# Reviewing minibinder mutations against VapC

The target is the bacterial tRNA(fMet)-specific endonuclease VapC.

Target sequence: MRKLKVYLDTSVISHLLQEDVPEKMADTRQLWEMFKAGKYEVYLSTVTLEEIADCPEPKRSEFRKNLEQIKYTVLGITDEMETVAHKIIDMGILTNKSYDDCQHIAAAVVTECNCIISWNFKHIVNIKTIHGVRAITNLTGYKPIDILSPTVLLESEG

Starting minibinder: MRKYLAVQITLEDGILIFRDKDGNIVGEADLNNSSRVVLRLSKAFYQKLADLFEKLGVDVVQAKD

Predicted structure:
Amino acid sequence: MRKLKVYLDTSVISHLLQEDVPEKMADTRQLWEMFKAGKYEVYLSTVTLEEIADCPEPKRSEFRKNLEQIKYTVLGITDEMETVAHKIIDMGILTNKSYDDCQHIAAAVVTECNCIISWNFKHIVNIKTIHGVRAITNLTGYKPIDILSPTVLLESEG
Amino acid sequence: MRKYLAVQITLEDGILIFRDKDGNIVGEADLNNSSRVVLRLSKAFYQKLADLFEKLGVDVVQAKD
């Protein structure tokens, strides 16, 4: 029985503590219980950790504490991933202002994660990005990848 | 060159354990005693992780080999 490889951007971690959006916070906490149970192979990158490290206290320490609850893998950003991140920009899918988002996507694509999980609808979980990333994996030969919100992943576990 | 730089991290009985992609332990930190992580990783990946974990409140030292 093979576990899905799920890549998280920082928004998933931050929504564990996002009380002004209680429905998203509840979904994120339910997903976290699945991560604690070992349901998925969880992936982050050094970009994820950089974004957490840039947060002020007490959130930085709270996010670190939440990560300590689960088994996870941290990916380093390679030249191959930077090449894919630049292609996302060159194809007009995202702009340089969203380079961190391009790196999240690239890390997941290059390491052939099954899913990218994010609450970032503006840049990641939207039809332009979904179609653009599909075009990239088709052109480059990387495995197709799904881009989902935590809510959608939870519903697929029926 | 197709290379994935990856370290798996888990907390086991108050000890943070770092494993490479082959499952070998490459570092451990006892979070209850303010220990450091001693990492056996490639020079570039070690430097990046060391900087990040230090910002997160965990001291990191490269193994002397």
């Amino acid at each position: 029985m093979r576990k899905l490889k799920v890549y998280l951007d920082t928004s998933v971690i931050s929504h564990l503590l996002q009380e002004d959006v209680p429905e998203k916070m509840a979904d994120t906490r339910q997903l976290w219980e699945m991560f604690k149970a070992g349901k998925y192979e969880v992936y982050l990158s050094t970009v994820t950790l950089e974004e957490i490290a840039d947060c002020p206290e007490p959130k930085r320490s709270e996010f670190r504490k939440n990560l300590e609850q689960i088994k996870y893998t941290v990916l380093g950003i390679t030249d191959e991933m930077e090449t894919v991140a630049h292609k996302i920009i060159d194809m007009g899918i995202l702009t340089n202002k969203s380079y961190d988002d391009c790196q999240h996507i690239a890390a997941a694509v290059v390491t052939e994660c099954n899913c990218i999980i994010s609450w970032n609808f503006k840049h990641i979980v939207n039809i332009k990005t979904i179609h653009g990333v599909r075009a990239i994996t088709n052109l480059t030969g990387y495995k197709p990848i799904d881009i989902l919100s935590p809510t959608v992943l939870l519903e697929s576990e029926g | 060159m197709r290379k994935y730089l990856a370290v798996q991290i888990t907390l086991e009985d108050g000890i943070l354990i770092f494993r490479d992609k082959d499952g070998n332990i490459v570092g451990e930190a006892d979070l209850n005693n303010s220990s450091r992580v001693v990492l056996r990783l490639s020079k570039a990946f070690y430097q990046k992780l060391a900087d990040l974990f230090e910002k997160l409140g965990v001291d990191v030292v490269q193994a002397k080999d």

All structures and binding outcomes here are computed predictions, not measurements.

## Step 1: F53V

F53V, in the binder's helix, is expected to reduce affinity sharply. Phe53 rests against target Leu49, whereas the valine variant cannot be placed reliably on the target. Valine is shorter and less suited to a helix, so it may both open a hydrophobic gap and loosen the fold. The starting design remains the running best.

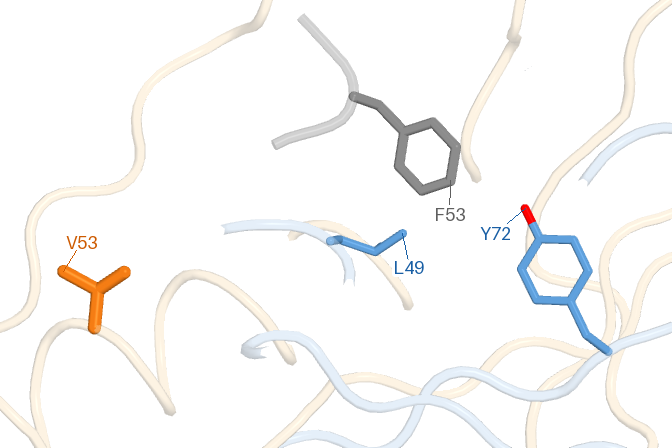
F53V overlaid on the earlier pose, with the old side chain gray, the new one orange, and target Leu49 and Tyr72 blue. Dashes in these pictures mark polar contacts in a single prediction; the text follows the consensus of the predictions, so the two can differ.

## Step 2: I9E

Predicted affinity is lower with I9E, in the binder's first strand. Ile9 forms a backbone hydrogen bond with target Tyr72 and also packs against it. With glutamate, the binding mode becomes uncertain, probably because a charge is costly to shield from water beside the paired strands. Ile9 stays.

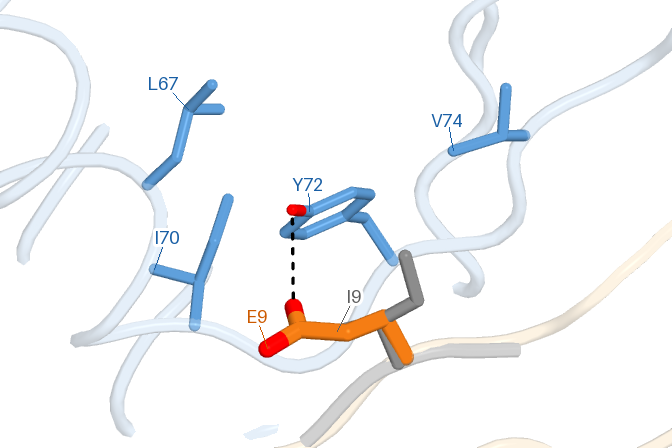
I9E among target Leu67, Ile70, Tyr72 and Val74.

## Step 3: L52Y

The helix mutation L52Y is expected to enhance affinity greatly. Binder Leu52 contacts target Thr46, Leu49 and Glu50; tyrosine keeps Leu49 and reaches target Ile52 and Arg64. Binder Phe45 also gains target Thr46 and Val74, while binder Phe53, Lys55 and Leu56 lose touch with target Leu49, Ala53 and Ile52, respectively.

The larger ring seems to reseat the helix, so the benefit may extend beyond its own contacts. This variant becomes the running best.

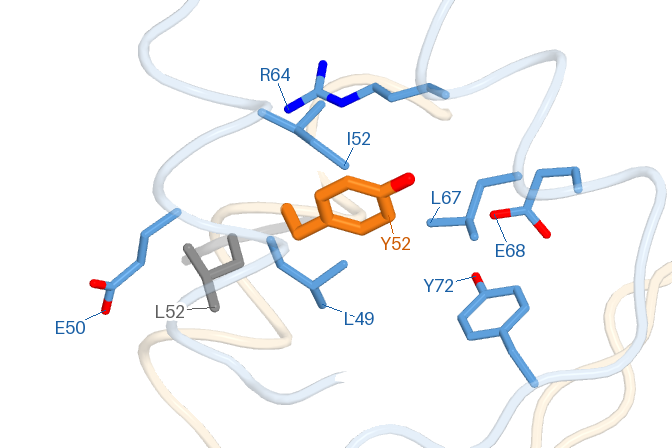
L52Y with nearby target residues, including Leu49, Glu50, Ile52 and Arg64.

## Step 4: K48R

K48R, one helical turn earlier, is predicted to be very damaging. Lys48 lies against target Thr46 and Glu50 and forms a salt bridge with the latter. Arginine retains the bridge and the Thr46 contact, adding a hydrogen bond to Thr46 but losing the packing against Glu50. These modest differences do not explain so large a penalty. Lys48 is retained.

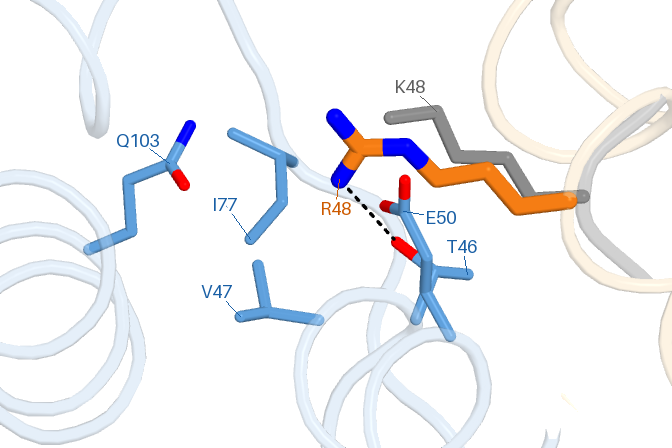
K48R near target Thr46, Val47 and Glu50.

## Step 5: V58F

V58F, in the loop after the binder's helix, is expected to help. Valine has no consistent partner on the target, while phenylalanine reaches target Arg64, whose long side chain and flat, charged tip can both suit an aromatic ring.

Farther away, binder Arg2 gains a salt bridge to target Glu80 and contact with Tyr142, and binder Tyr4 meets target Leu75. These may contribute too. Phe58 joins Tyr52 in the running best.

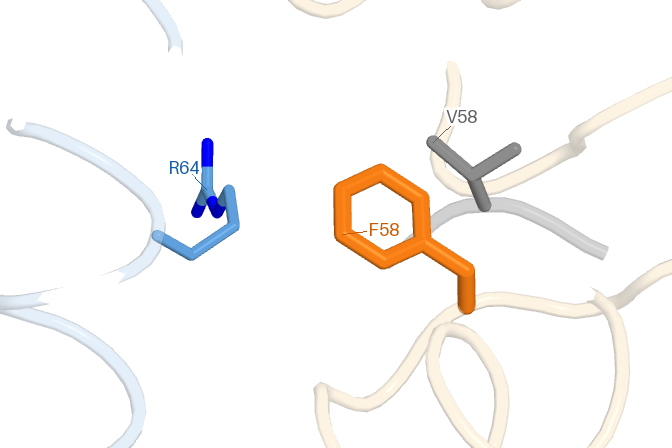
V58F beside target Arg64, with the old binder overlaid on the new pose.

## Step 6: V37P

Predicted affinity is higher with the loop mutation V37P. Val37 makes no lasting target contact, and proline only grazes target Arg64. The effect is plausibly indirect, with proline restricting the loop's shape.

Elsewhere, binder Arg2, Leu5 and Tyr52 gain packing against target Val110, Gly76 and Thr46, respectively, while binder Phe45 leaves target Thr46, Val74 and Leu75. Pro37 is carried forward.

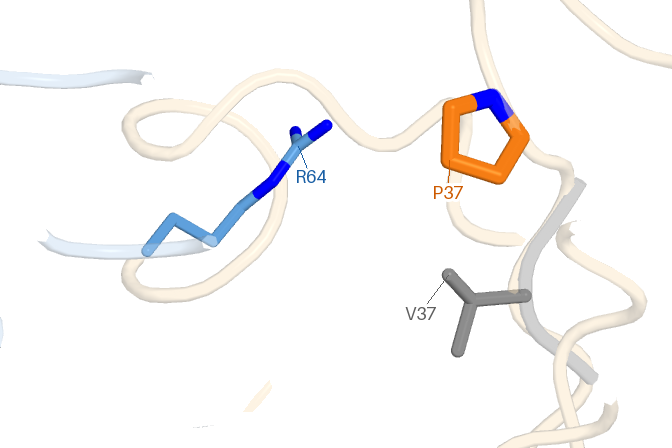
V37P and target Arg64, with the old binder superimposed on the new pose.

## Step 7: K3Q

K3Q, in the binder's N-terminal loop, leaves predicted affinity about the same. Lysine and glutamine both merely brush target Thr78, suggesting that the charge contributes little. Binder Arg2 loses its contact with target Val110 at no evident cost. The running best keeps Lys3.

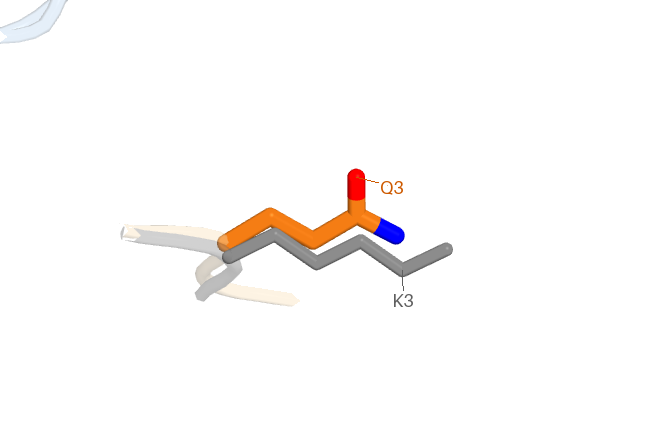
K3Q, with no target residue near enough to show.

## Step 8: Y52L

Y52L restores the original helix residue and is predicted to be tolerated, with little change. In the running best, Tyr52 now sits against target Thr46, Leu49 and Glu50, and leucine covers the same residues. Binder Lys55 also regains target Ala53.

The contrast with step 3 suggests that tyrosine's advantage depends on context, perhaps because Phe58 now covers target Arg64. Tyr52 stays.

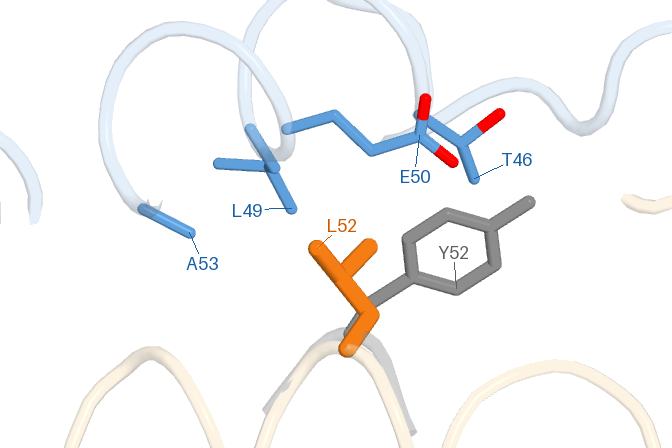
Y52L against target Thr46, Leu49, Glu50 and Ala53.

## Step 9: F53Y

In the same helix, F53Y is expected to hurt badly. Phe53 again touches target Leu49 in the running best, but with tyrosine no dependable complex emerges. The added hydroxyl may be crowded or lack a hydrogen-bond partner. Together with F53V, this points to a site that needs both the size and the nonpolar character of phenylalanine, which is kept.

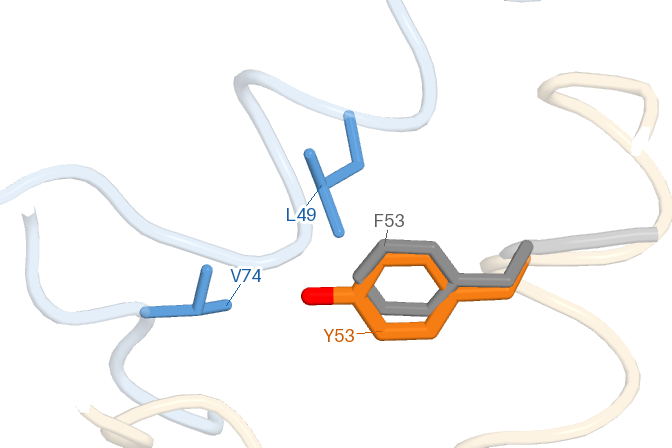
F53Y laid onto the earlier pose near target Leu49 and Val74.

## Step 10: K3S

Predicted affinity is essentially unchanged by K3S. Serine, like lysine, makes only glancing contact with target Thr78. As with glutamine, this loop position appears indifferent to which polar side chain it carries. The mutation is not adopted.

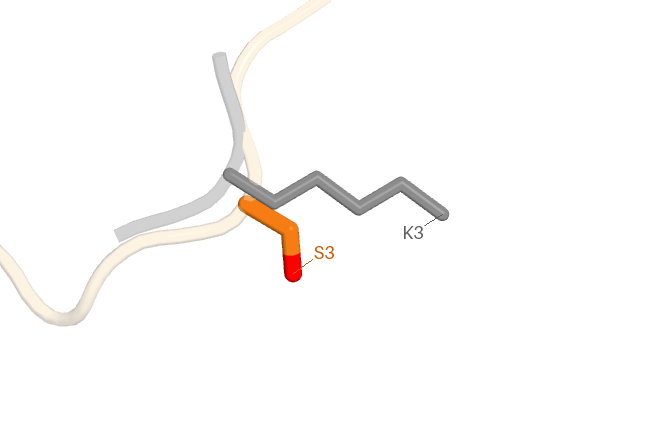
K3S, with no target residue within drawing distance.

## Step 11: Y4N

Y4N, next along the loop, is predicted to be severely damaging. Tyr4 nestles among target Leu75, Met81 and Thr111, while the asparagine variant has no well-defined placement. A short polar amide probably cannot cover this largely nonpolar patch as a ring does. Tyr4 remains.

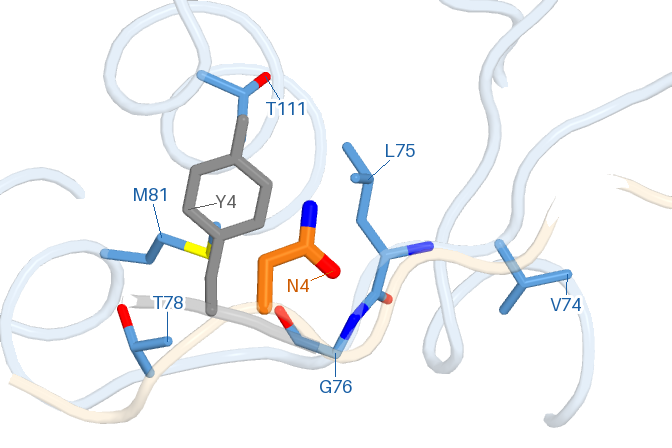
Y4N overlaid on the earlier pose, with target residues including Leu75, Met81 and Thr111.

## Step 12: R2K

R2K, near the binder's N-terminus, is predicted to be neutral. Arginine forms a salt bridge with target Glu80 and leans on Val110 and Tyr142; lysine keeps only the bridge. Positive charge may therefore be sufficient here, although no uncharged variant tests whether it is necessary. The running best retains Arg2.

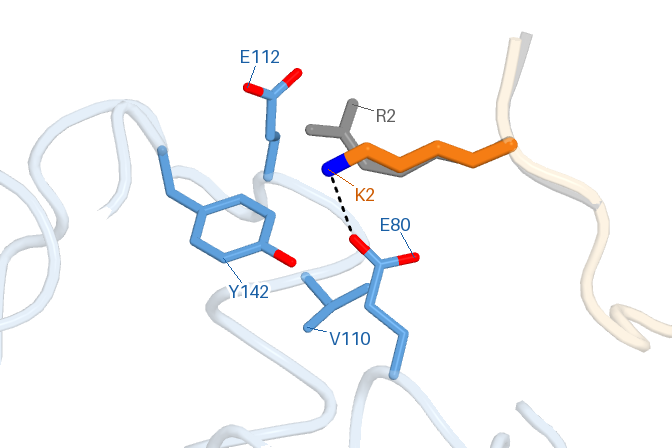
R2K with target Glu80, Val110, Glu112 and Tyr142.

## Step 13: F58V

Predicted affinity is much lower with the loop reversion F58V. The ring that lies against target Arg64 is removed, and the binder's position becomes unclear. This agrees in direction with step 5. Earlier designs do dock with Val58, so the ring may matter more once Pro37 is present. Phe58 stays.

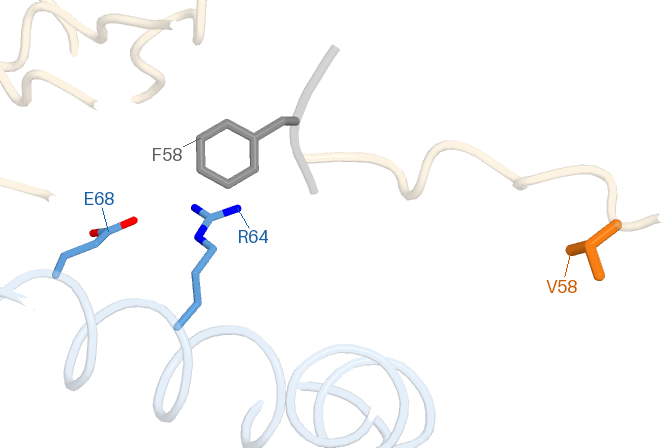
F58V superimposed on the earlier pose beside target Arg64 and Glu68.

## Step 14: I9V

The strand mutation I9V is predicted to be tolerated, without a gain. Valine preserves both the backbone hydrogen bond and the packing with target Tyr72, and the backbone of binder Gly57 picks up a hydrogen bond to target Arg64. Unlike glutamate, valine shares isoleucine's nonpolar, beta-branched character, which likely suits this strand. The running best is unchanged.

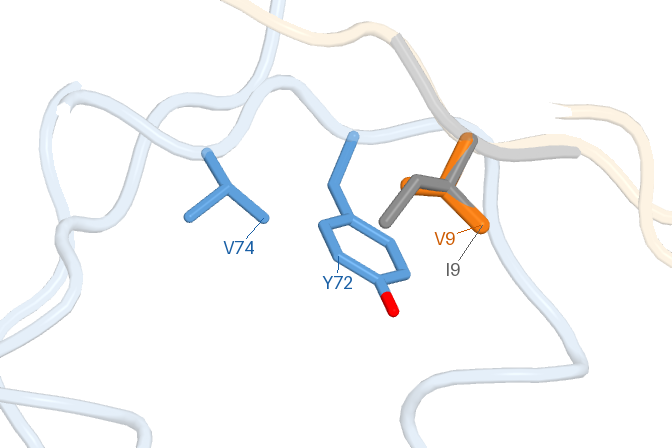
I9V next to target Tyr72 and Val74.

## Step 15: G57N

G57N, just past the binder's helix, is expected to reduce affinity substantially. Gly57 scarcely meets target Arg64, yet asparagine leaves the complex without a trustworthy arrangement. Direct contacts do not account for this. Glycine may allow a tight turn or close approach that positions binder Leu56 and Phe58, and it is retained.

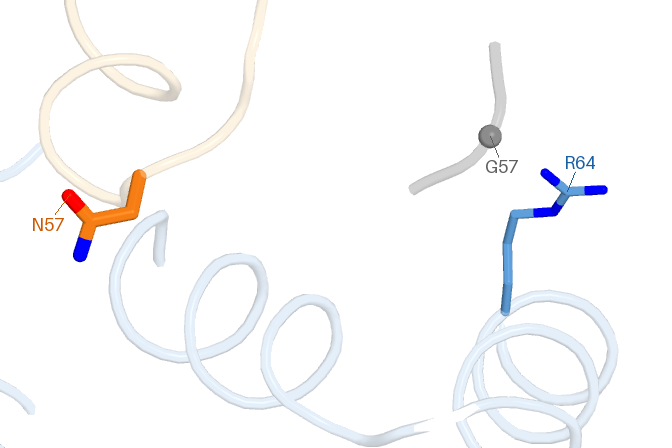
G57N laid onto the earlier pose near target Arg64.

## Step 16: T10H

T10H, in the first strand, has little effect on predicted affinity. Threonine and histidine both lie against target Lys71, whose flexible side chain may accommodate either shape. Binder Gly57 gains a backbone hydrogen bond to target Arg64, while binder Arg2 loses target Val110. Thr10 stays.

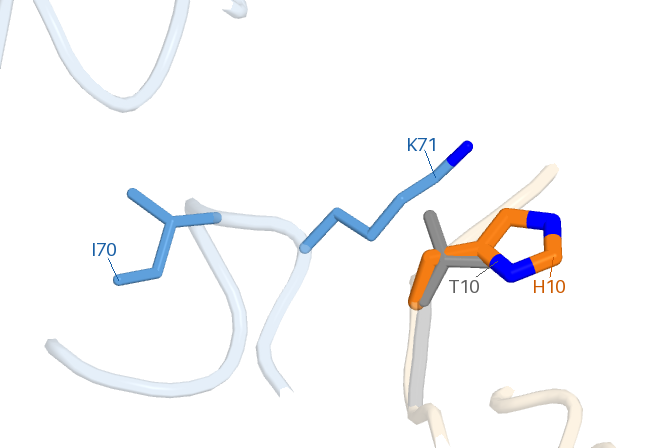
T10H alongside target Ile70 and Lys71.

## The overall best design

The best design combines L52Y, V58F and V37P. Its predicted affinity is much higher than that of the start, and its interface is modelled with confidence.

Final sequence: MRKYLAVQITLEDGILIFRDKDGNIVGEADLNNSSRPVLRLSKAFYQKLADYFEKLGFDVVQAKD

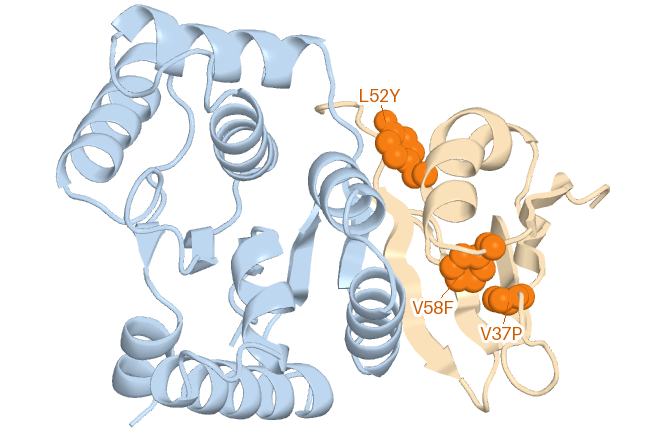
The final complex, with the target pale blue, the binder pale orange, and the side chains changed by V37P, L52Y and V58F as orange spheres.

## What VapC wants from a binder

The predictions favor a binder that pairs with the target's strand, using backbone hydrogen bonds from binder Leu5, Val7 and Ile9 to target Gly76, Val74 and Tyr72. Binder position 9 suits isoleucine or valine. At one end of this pairing, the preference is for an aromatic ring at binder position 4, over target Leu75, Met81 and Thr111. Either arginine or lysine at position 2 pairs with target Glu80, and positions 3 and 10 accept the polar alternatives tried.

Against the target's helices, the predictions favor binder Phe53, with tyrosine or leucine at position 52 and Leu56 alongside, all around target Leu49. Tyrosine is preferred in the starting background. They also favor binder Phe58 against target Arg64, with Gly57 and Pro37 probably shaping the loops. Lysine is preferred to arginine at binder position 48, although it is not among the final contacts.

The changes to avoid on the binder, according to these predictions, are a negative charge at position 9, small replacements for the rings at 4, 53 and 58, and the seemingly mild mutations K48R, F53Y and G57N.